# Mutating a minibinder against a LexA DNA binding domain-containing protein

A phenylalanine lay on a strand of the binding site, with helices and polar loops around it. It belonged to the target, a LexA DNA binding domain-containing protein from Eubacteriales. All structures and binding outcomes here are computational predictions, not experimental measurements.

Target sequence: MQKHPPRNHEKRIQIMEYMLNFATEQGRQPSVREIGIAAGLQSTSTTAGYLKRMVNEGLLAKSEKAKRSYFVTGYAAEMLRGKAS

Starting binder, 92 residues: GPRYTFTADRASAPGELARLTLTEDDGTETSFEFDPDDGRSLERLAERIKEALPDAREVHVTMPYPKDVGLRRLLVYIPEDDDDATHPVVVN

Here is the predicted structure of the unmutated complex.
């Protein structure tokens, strides 16, 4: 039986958990570079592509202010709190 | 000093809601009641904070930790041009 690639799903969870923990511990949102390093991604360009896909999926949003930081949506945070993903 | 300071505790009255207190750098305090277990209440809290802070155009509120994992934390994220601050707040 063919399954969804676990690494892609796991990577999304890893990124969201990292971002939430980072925000809690550091009092700011992590940069694309910080996310990429934590997630083991090869470049900022690759990381940005990952984050953009997650925005399209409703897992992340990007602020409309000049810094335009990515952040985990309330929907995604609630999903992580109450469900195995 | 910090632009915003947030503290939280539950209201002591029967049928308790939690209470978030916003303190601005000029000492102004504003209080909000909310239900930490209701995602709709968190969305309304974000809207009320935004209304209370006329310079803030964007406010997001999330609860990143399960309610059954010790102390719960509320994250208040207020993106700014010169301060991209996220305010972790312990809810009792």

Each design was made from the best design so far and compared with it. Target residues are labelled as such; all others are the binder's.

## Design 1: Y77M, D83A, D84Y

With Y77M, D83A and D84Y, the design ranked lower and was dropped. It had no reliable pose. Y77 had rested against target Q29 and F71, while both aspartates had little or no contact, making the lost aromatic ring a plausible cause.

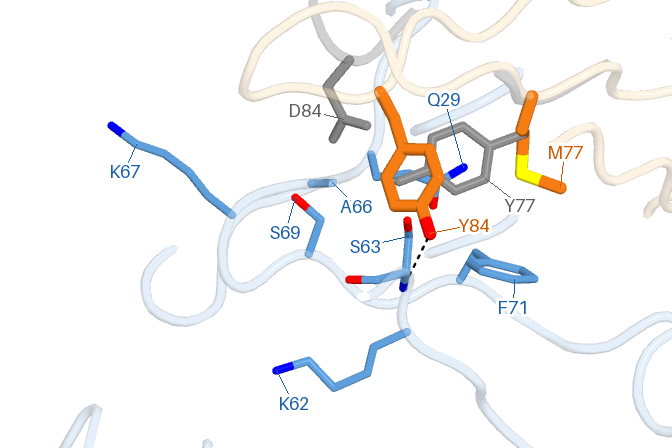
D84Y and Y77M near target Q29, S69 and F71, with old side chains gray, new ones orange and target residues blue. Each close-up shows one of several predicted models, with close polar atoms joined by dashes; the text follows the consensus of the predictions, so the two can differ.

## Design 2: E43D, R57E, H60F

E43D, R57E and H60F ranked better and were kept. On the first helix, D43 made new hydrogen bonds to the backbone of target G74 and Y75. On the fourth strand, E57 formed a salt bridge with target K65, where arginine had set one positive charge against another. F60 extended the histidine's contact with target F71 to target A61 and S63. Any of these could have helped.

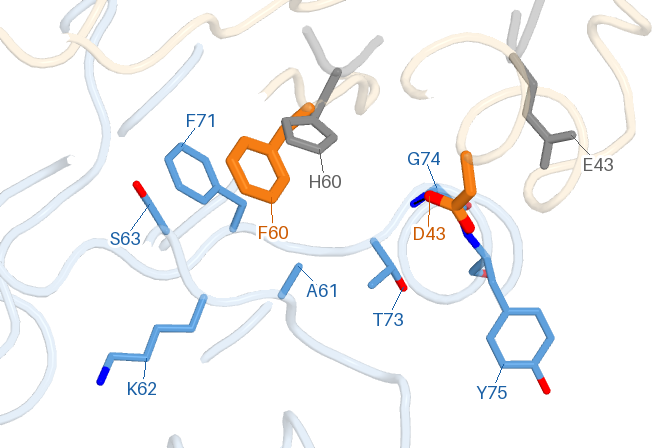
H60F and E43D with target A61, S63, F71, G74 and Y75.

## Design 3: D37L, D38S, L75R

The calculation strongly disfavored D37L, D38S and L75R, which were discarded. No pose was dependable. Both loop aspartates had been near target E78, and L75 had leaned on target A23. A charged arginine may have suited that nonpolar contact poorly.

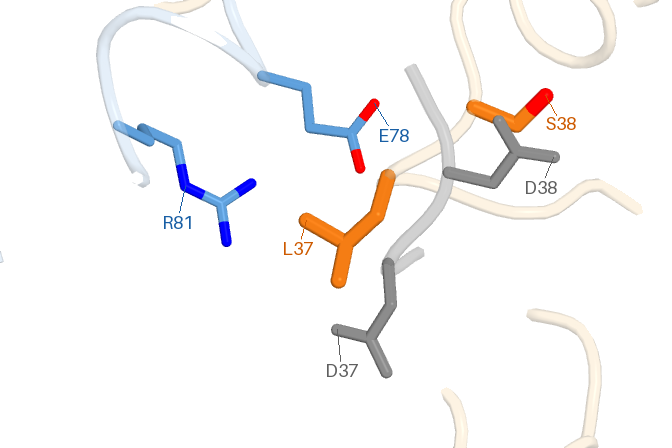
D37L and D38S overlaid on the earlier design's pose, beside target E78 and R81.

## Design 4: E58D, Y77N, H87A

E58D, Y77N and H87A ranked worse and were set aside. The model could not place this binder with confidence. E58 had hydrogen-bonded to target S63 and the backbone of target E64 and K65, which a shorter aspartate might not reach. Asparagine removed the ring beside target F71, while H87 had lacked a stable contact.

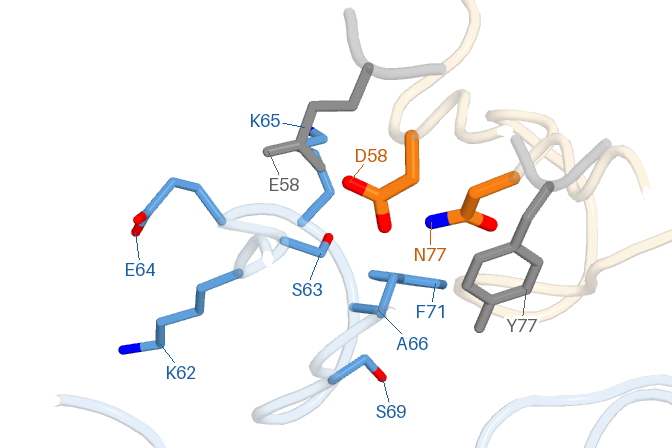
E58D and Y77N overlaid on the earlier design's pose, with target S63, E64, K65 and F71.

## Design 5: P64Q

P64Q was predicted to bind much more tightly and became the best design so far. Proline, on the fourth strand, had simply rested on target T24. Glutamine packed against target L20 and hydrogen-bonded to target N21 and T24, suggesting that its length and amide suited this partly polar helix face.

The binder also shifted. D37 gained a salt bridge with target R81 and T62 a hydrogen bond to the backbone of target T73, while D43 lost its bonds to the target backbone. Some of the benefit may have come from this repositioning.

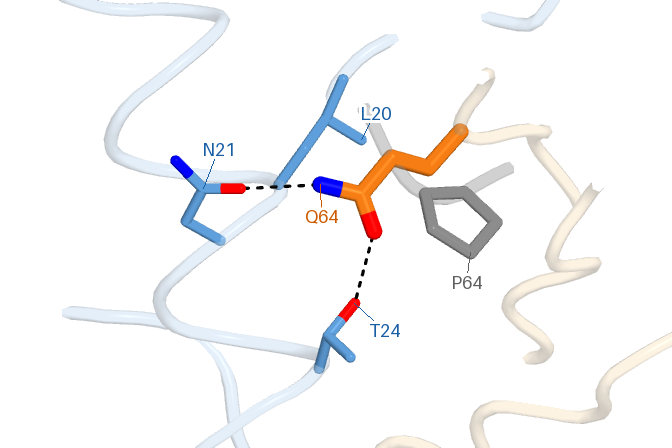
P64Q with target L20, N21 and T24.

## Design 6: E58I, P79Q, A85S

Together, E58I, P79Q and A85S ranked far lower and were abandoned. The pose was uncertain. Isoleucine could not supply the side-chain hydrogen bonds that E58 had offered target S63 and E64, a possible explanation. P79 had also touched target S63, whereas A85 had only grazed target G27.

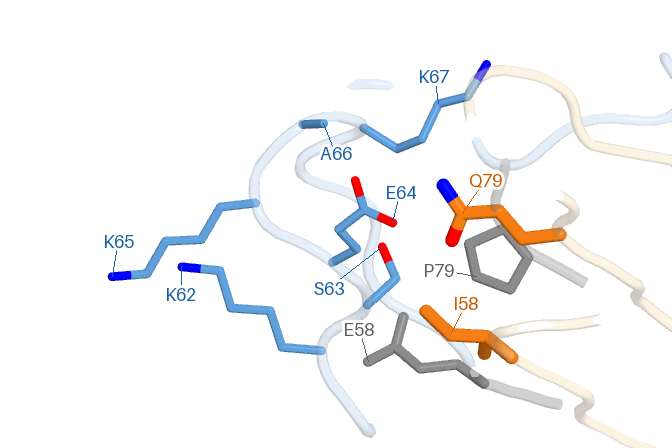
E58I and P79Q near target S63, E64 and K65.

## Design 7: G39H, V61L, T62I

G39H, V61L and T62I were computed to be highly unfavorable and were not kept. No convincing pose emerged. Isoleucine removed the hydroxyl of T62, which had hydrogen-bonded to the backbone of target V72, T73 and G74. Histidine might also have crowded the backbone bond from G39 to target E78. V61 had hardly met the target.

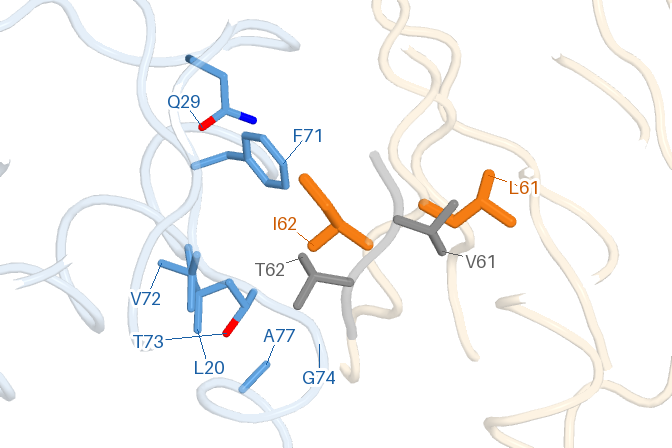
T62I and V61L near target F71, V72, T73 and G74.

## Design 8: D38S, L75I, P79V

D38S, L75I and P79V ranked higher and were carried forward. On the fifth strand, I75 packed against target L20, A23, T24 and F71, which leucine had only brushed, so the branched shape appeared to fit this largely nonpolar patch. V79 lay against target K65 and A66, where proline had met target S63. S38 remained marginal, and K67 gained a salt bridge with target E17. The gain belonged to the set, though it showed that D38S alone was unlikely to explain design 3.

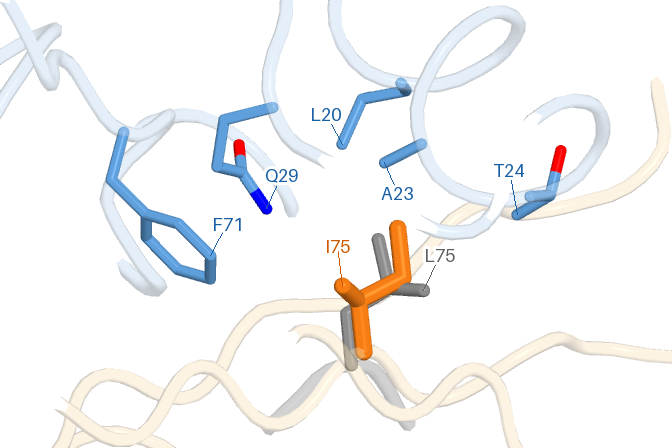
L75I with target L20, A23, T24 and F71.

## Design 9: V61A, R73H, I75E

With V61A, R73H and I75E, predicted binding was much weaker, and the design was dropped. It lacked a trustworthy pose. Glutamate put a charge where I75 had covered target L20 and F71, echoing the arginine in design 3. Replacing R73, which had packed on target T24, or shrinking V61 could also have contributed.

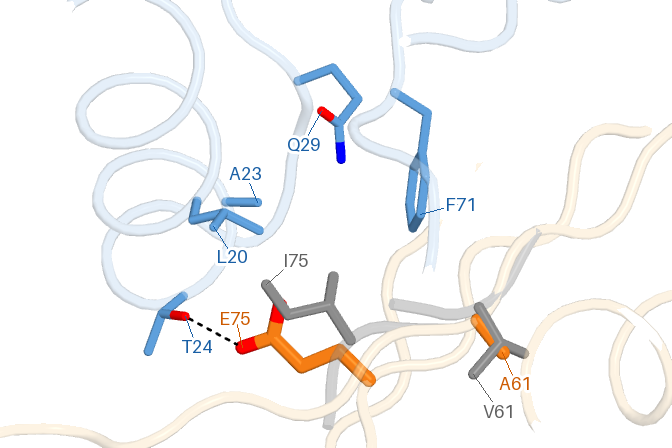
I75E and V61A near target L20, A23, T24 and F71.

## Design 10: D81E

D81E ranked about the same, so aspartate stayed. This loop residue had only skimmed target K65, and glutamate made no lasting contact. Keeping the charge at the interface's edge apparently changed little.

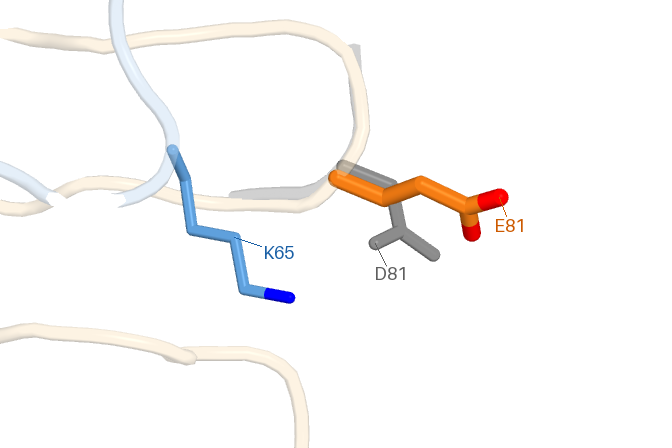
D81E beside target K65.

## Design 11: G39P, F60Y, V79I

G39P, F60Y and V79I ranked far worse and were rejected. Proline, which has no backbone NH, lost the hydrogen bond to target E78 and packed on target G74 and Y75 instead. Y60 lost contact with target S63, and I79 traded target K65 for target F71. Nearby, D37 lost its packing and backbone bond with target R81, while R72 came close to that like charge. Disruption around the first helix may have been costly.

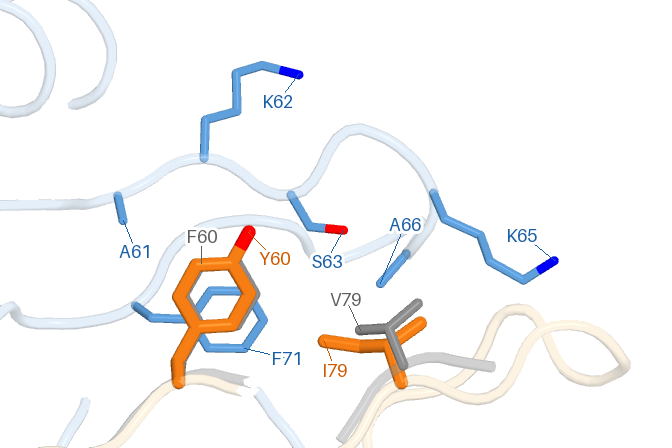
F60Y and V79I with target A61, S63, K65, A66 and F71.

## Design 12: E57Q, M63R, Y77H

E57Q, M63R and Y77H were heavily disfavored by the calculation and left behind. Neutral Q57 scarcely reached target K65, and R63 brought a positive charge close to target R81. H77 still touched target F71 and hydrogen-bonded to target Q29, but lost tyrosine's bond to target S69. The binder shifted, and T62 let go of the backbone of target V72 and T73. Both repulsion and lost bonds were plausible causes.

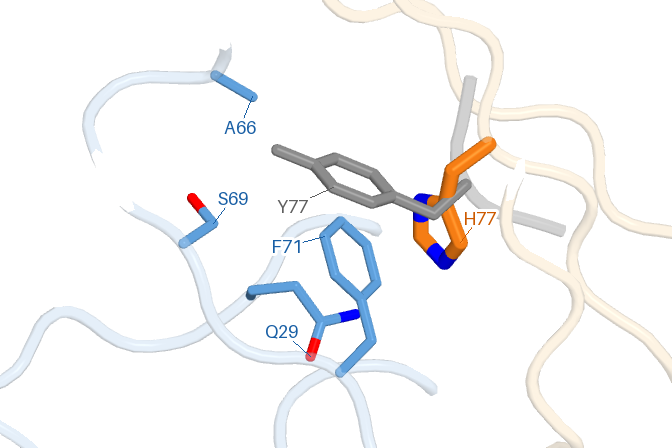
Y77H with target Q29, S69 and F71.

## Design 13: D37S, V79Y, E80Q

The combination of D37S, V79Y and E80Q ranked much lower and was not retained. S37 still touched target R81, but without the salt bridge or backbone hydrogen bond. The bulkier Y79 met target S63 and A66 and left target K65, while position 80 stayed out of steady contact. I75 also lost target L20, hinting at a looser fit.

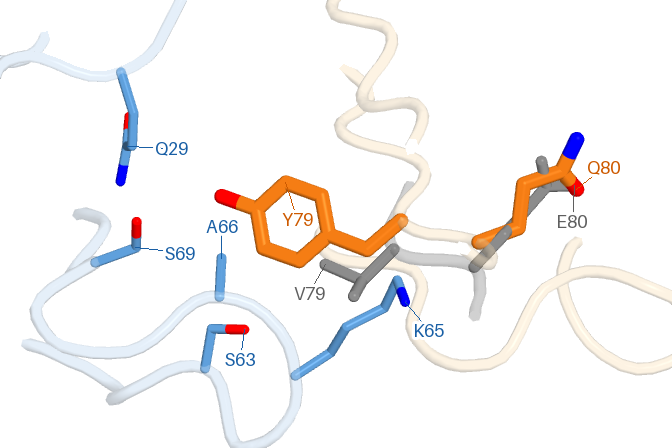
V79Y and E80Q near target S63, K65 and A66.

## Design 14: E57D, T62S, D83G

E57D, T62S and D83G were favored by the calculation and adopted. D57 formed a salt bridge with target K65, against which glutamate had by then only packed. S62 kept threonine's contact with target F71 and its bonds to the backbone of target V72 and T73, suggesting that the methyl group was dispensable. G83 made no stable contact, and D43 regained its bond to the backbone of target Y75. The salt bridge was a likely, though unisolated, contributor.

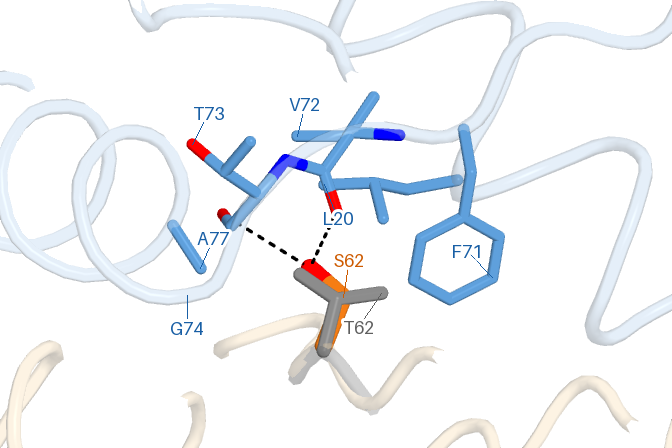
T62S with target F71, V72 and T73.

## Design 15: T86Q

T86Q was predicted to bind more weakly, so threonine remained. On the sixth strand, glutamine preserved the contacts with target G27, R28 and Q29 and added a hydrogen bond to the backbone of target A23. Elsewhere, S62 lost its packing on target F71, Q64 on target T24 and I75 on target L20. The longer side chain may have gained its bond at the expense of the central fit.

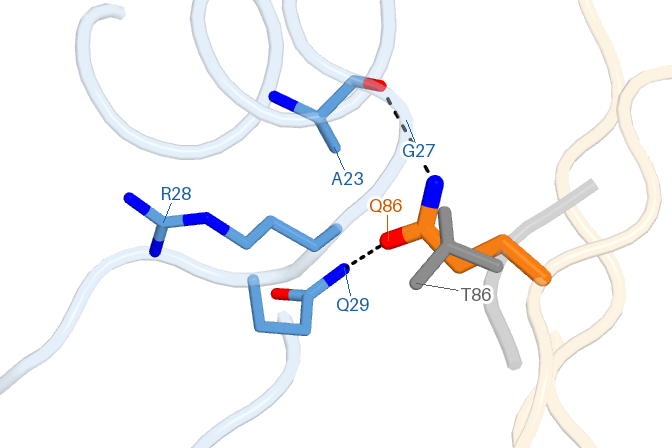
T86Q with target A23, G27, R28 and Q29.

## Design 16: L42M, F60L, Q64E

L42M, F60L and Q64E ranked far worse and were discarded. The model settled on no reliable pose. L42 had rested on target G74, and leucine at position 60 removed the ring beside target F71. Glutamate replaced the amide of Q64 with a charge that could not donate a hydrogen bond to target T24. Their separate effects were unresolved.

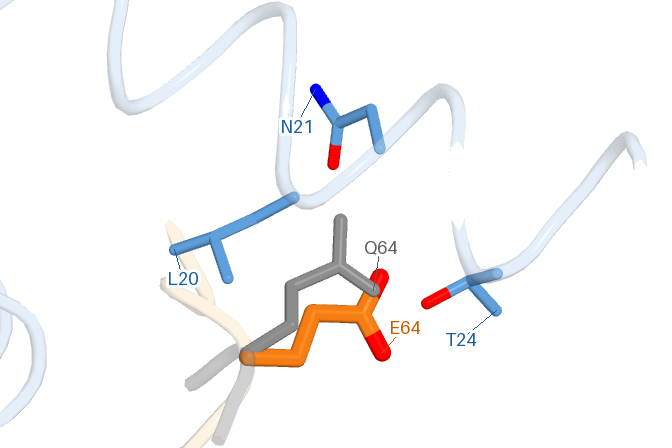
Q64E near target L20, N21 and T24.

## The resulting binder

Design 14 was the best overall, ranking far above the start with a confidently predicted interface. It carried D38S, E43D, R57D, H60F, T62S, P64Q, L75I, P79V and D83G.

Final sequence: GPRYTFTADRASAPGELARLTLTEDDGTETSFEFDPDSGRSLDRLAERIKEALPDADEVFVSMQYPKDVGLRRLIVYIVEDDGDATHPVVVN

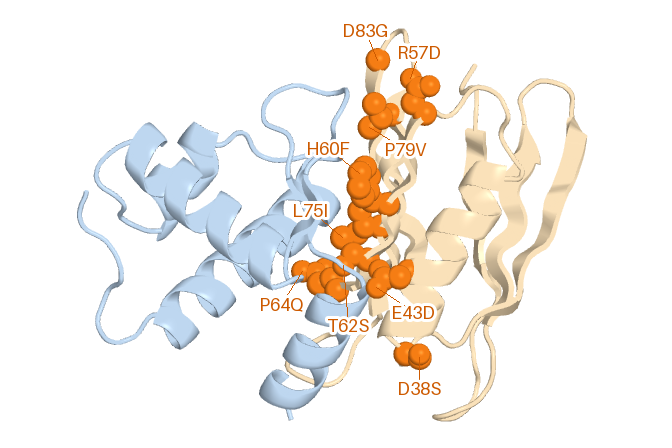
The whole final complex, with the target pale blue, the binder pale orange and side chains that differ from the start as orange spheres.

## What this target wants

The predictions favored close packing around target F71, with aromatic F60 and Y77 and a branched, nonpolar I75 reaching target L20. The clearest single preference was glutamine over proline at position 64, against target L20 and T24. Most other preferences were inferred from grouped mutations.

Around that center, the favored designs placed acidic D57 and D37 opposite target K65 and R81. E58 hydrogen-bonded to the loop at target S63 and E64, and a small hydroxyl side chain at position 62 met the backbone of target V72 and T73. G39 and D43 bonded to the helix bearing target G74 and E78, while compact V79 and T86 fitted the edges.

The calculations argued against a charge at position 75, positive residues facing target K65 or R81, larger residues at positions 39, 79 or 86, and replacing D37, E58 or Y77. An added hydrogen bond was not favored when central packing was lost with it.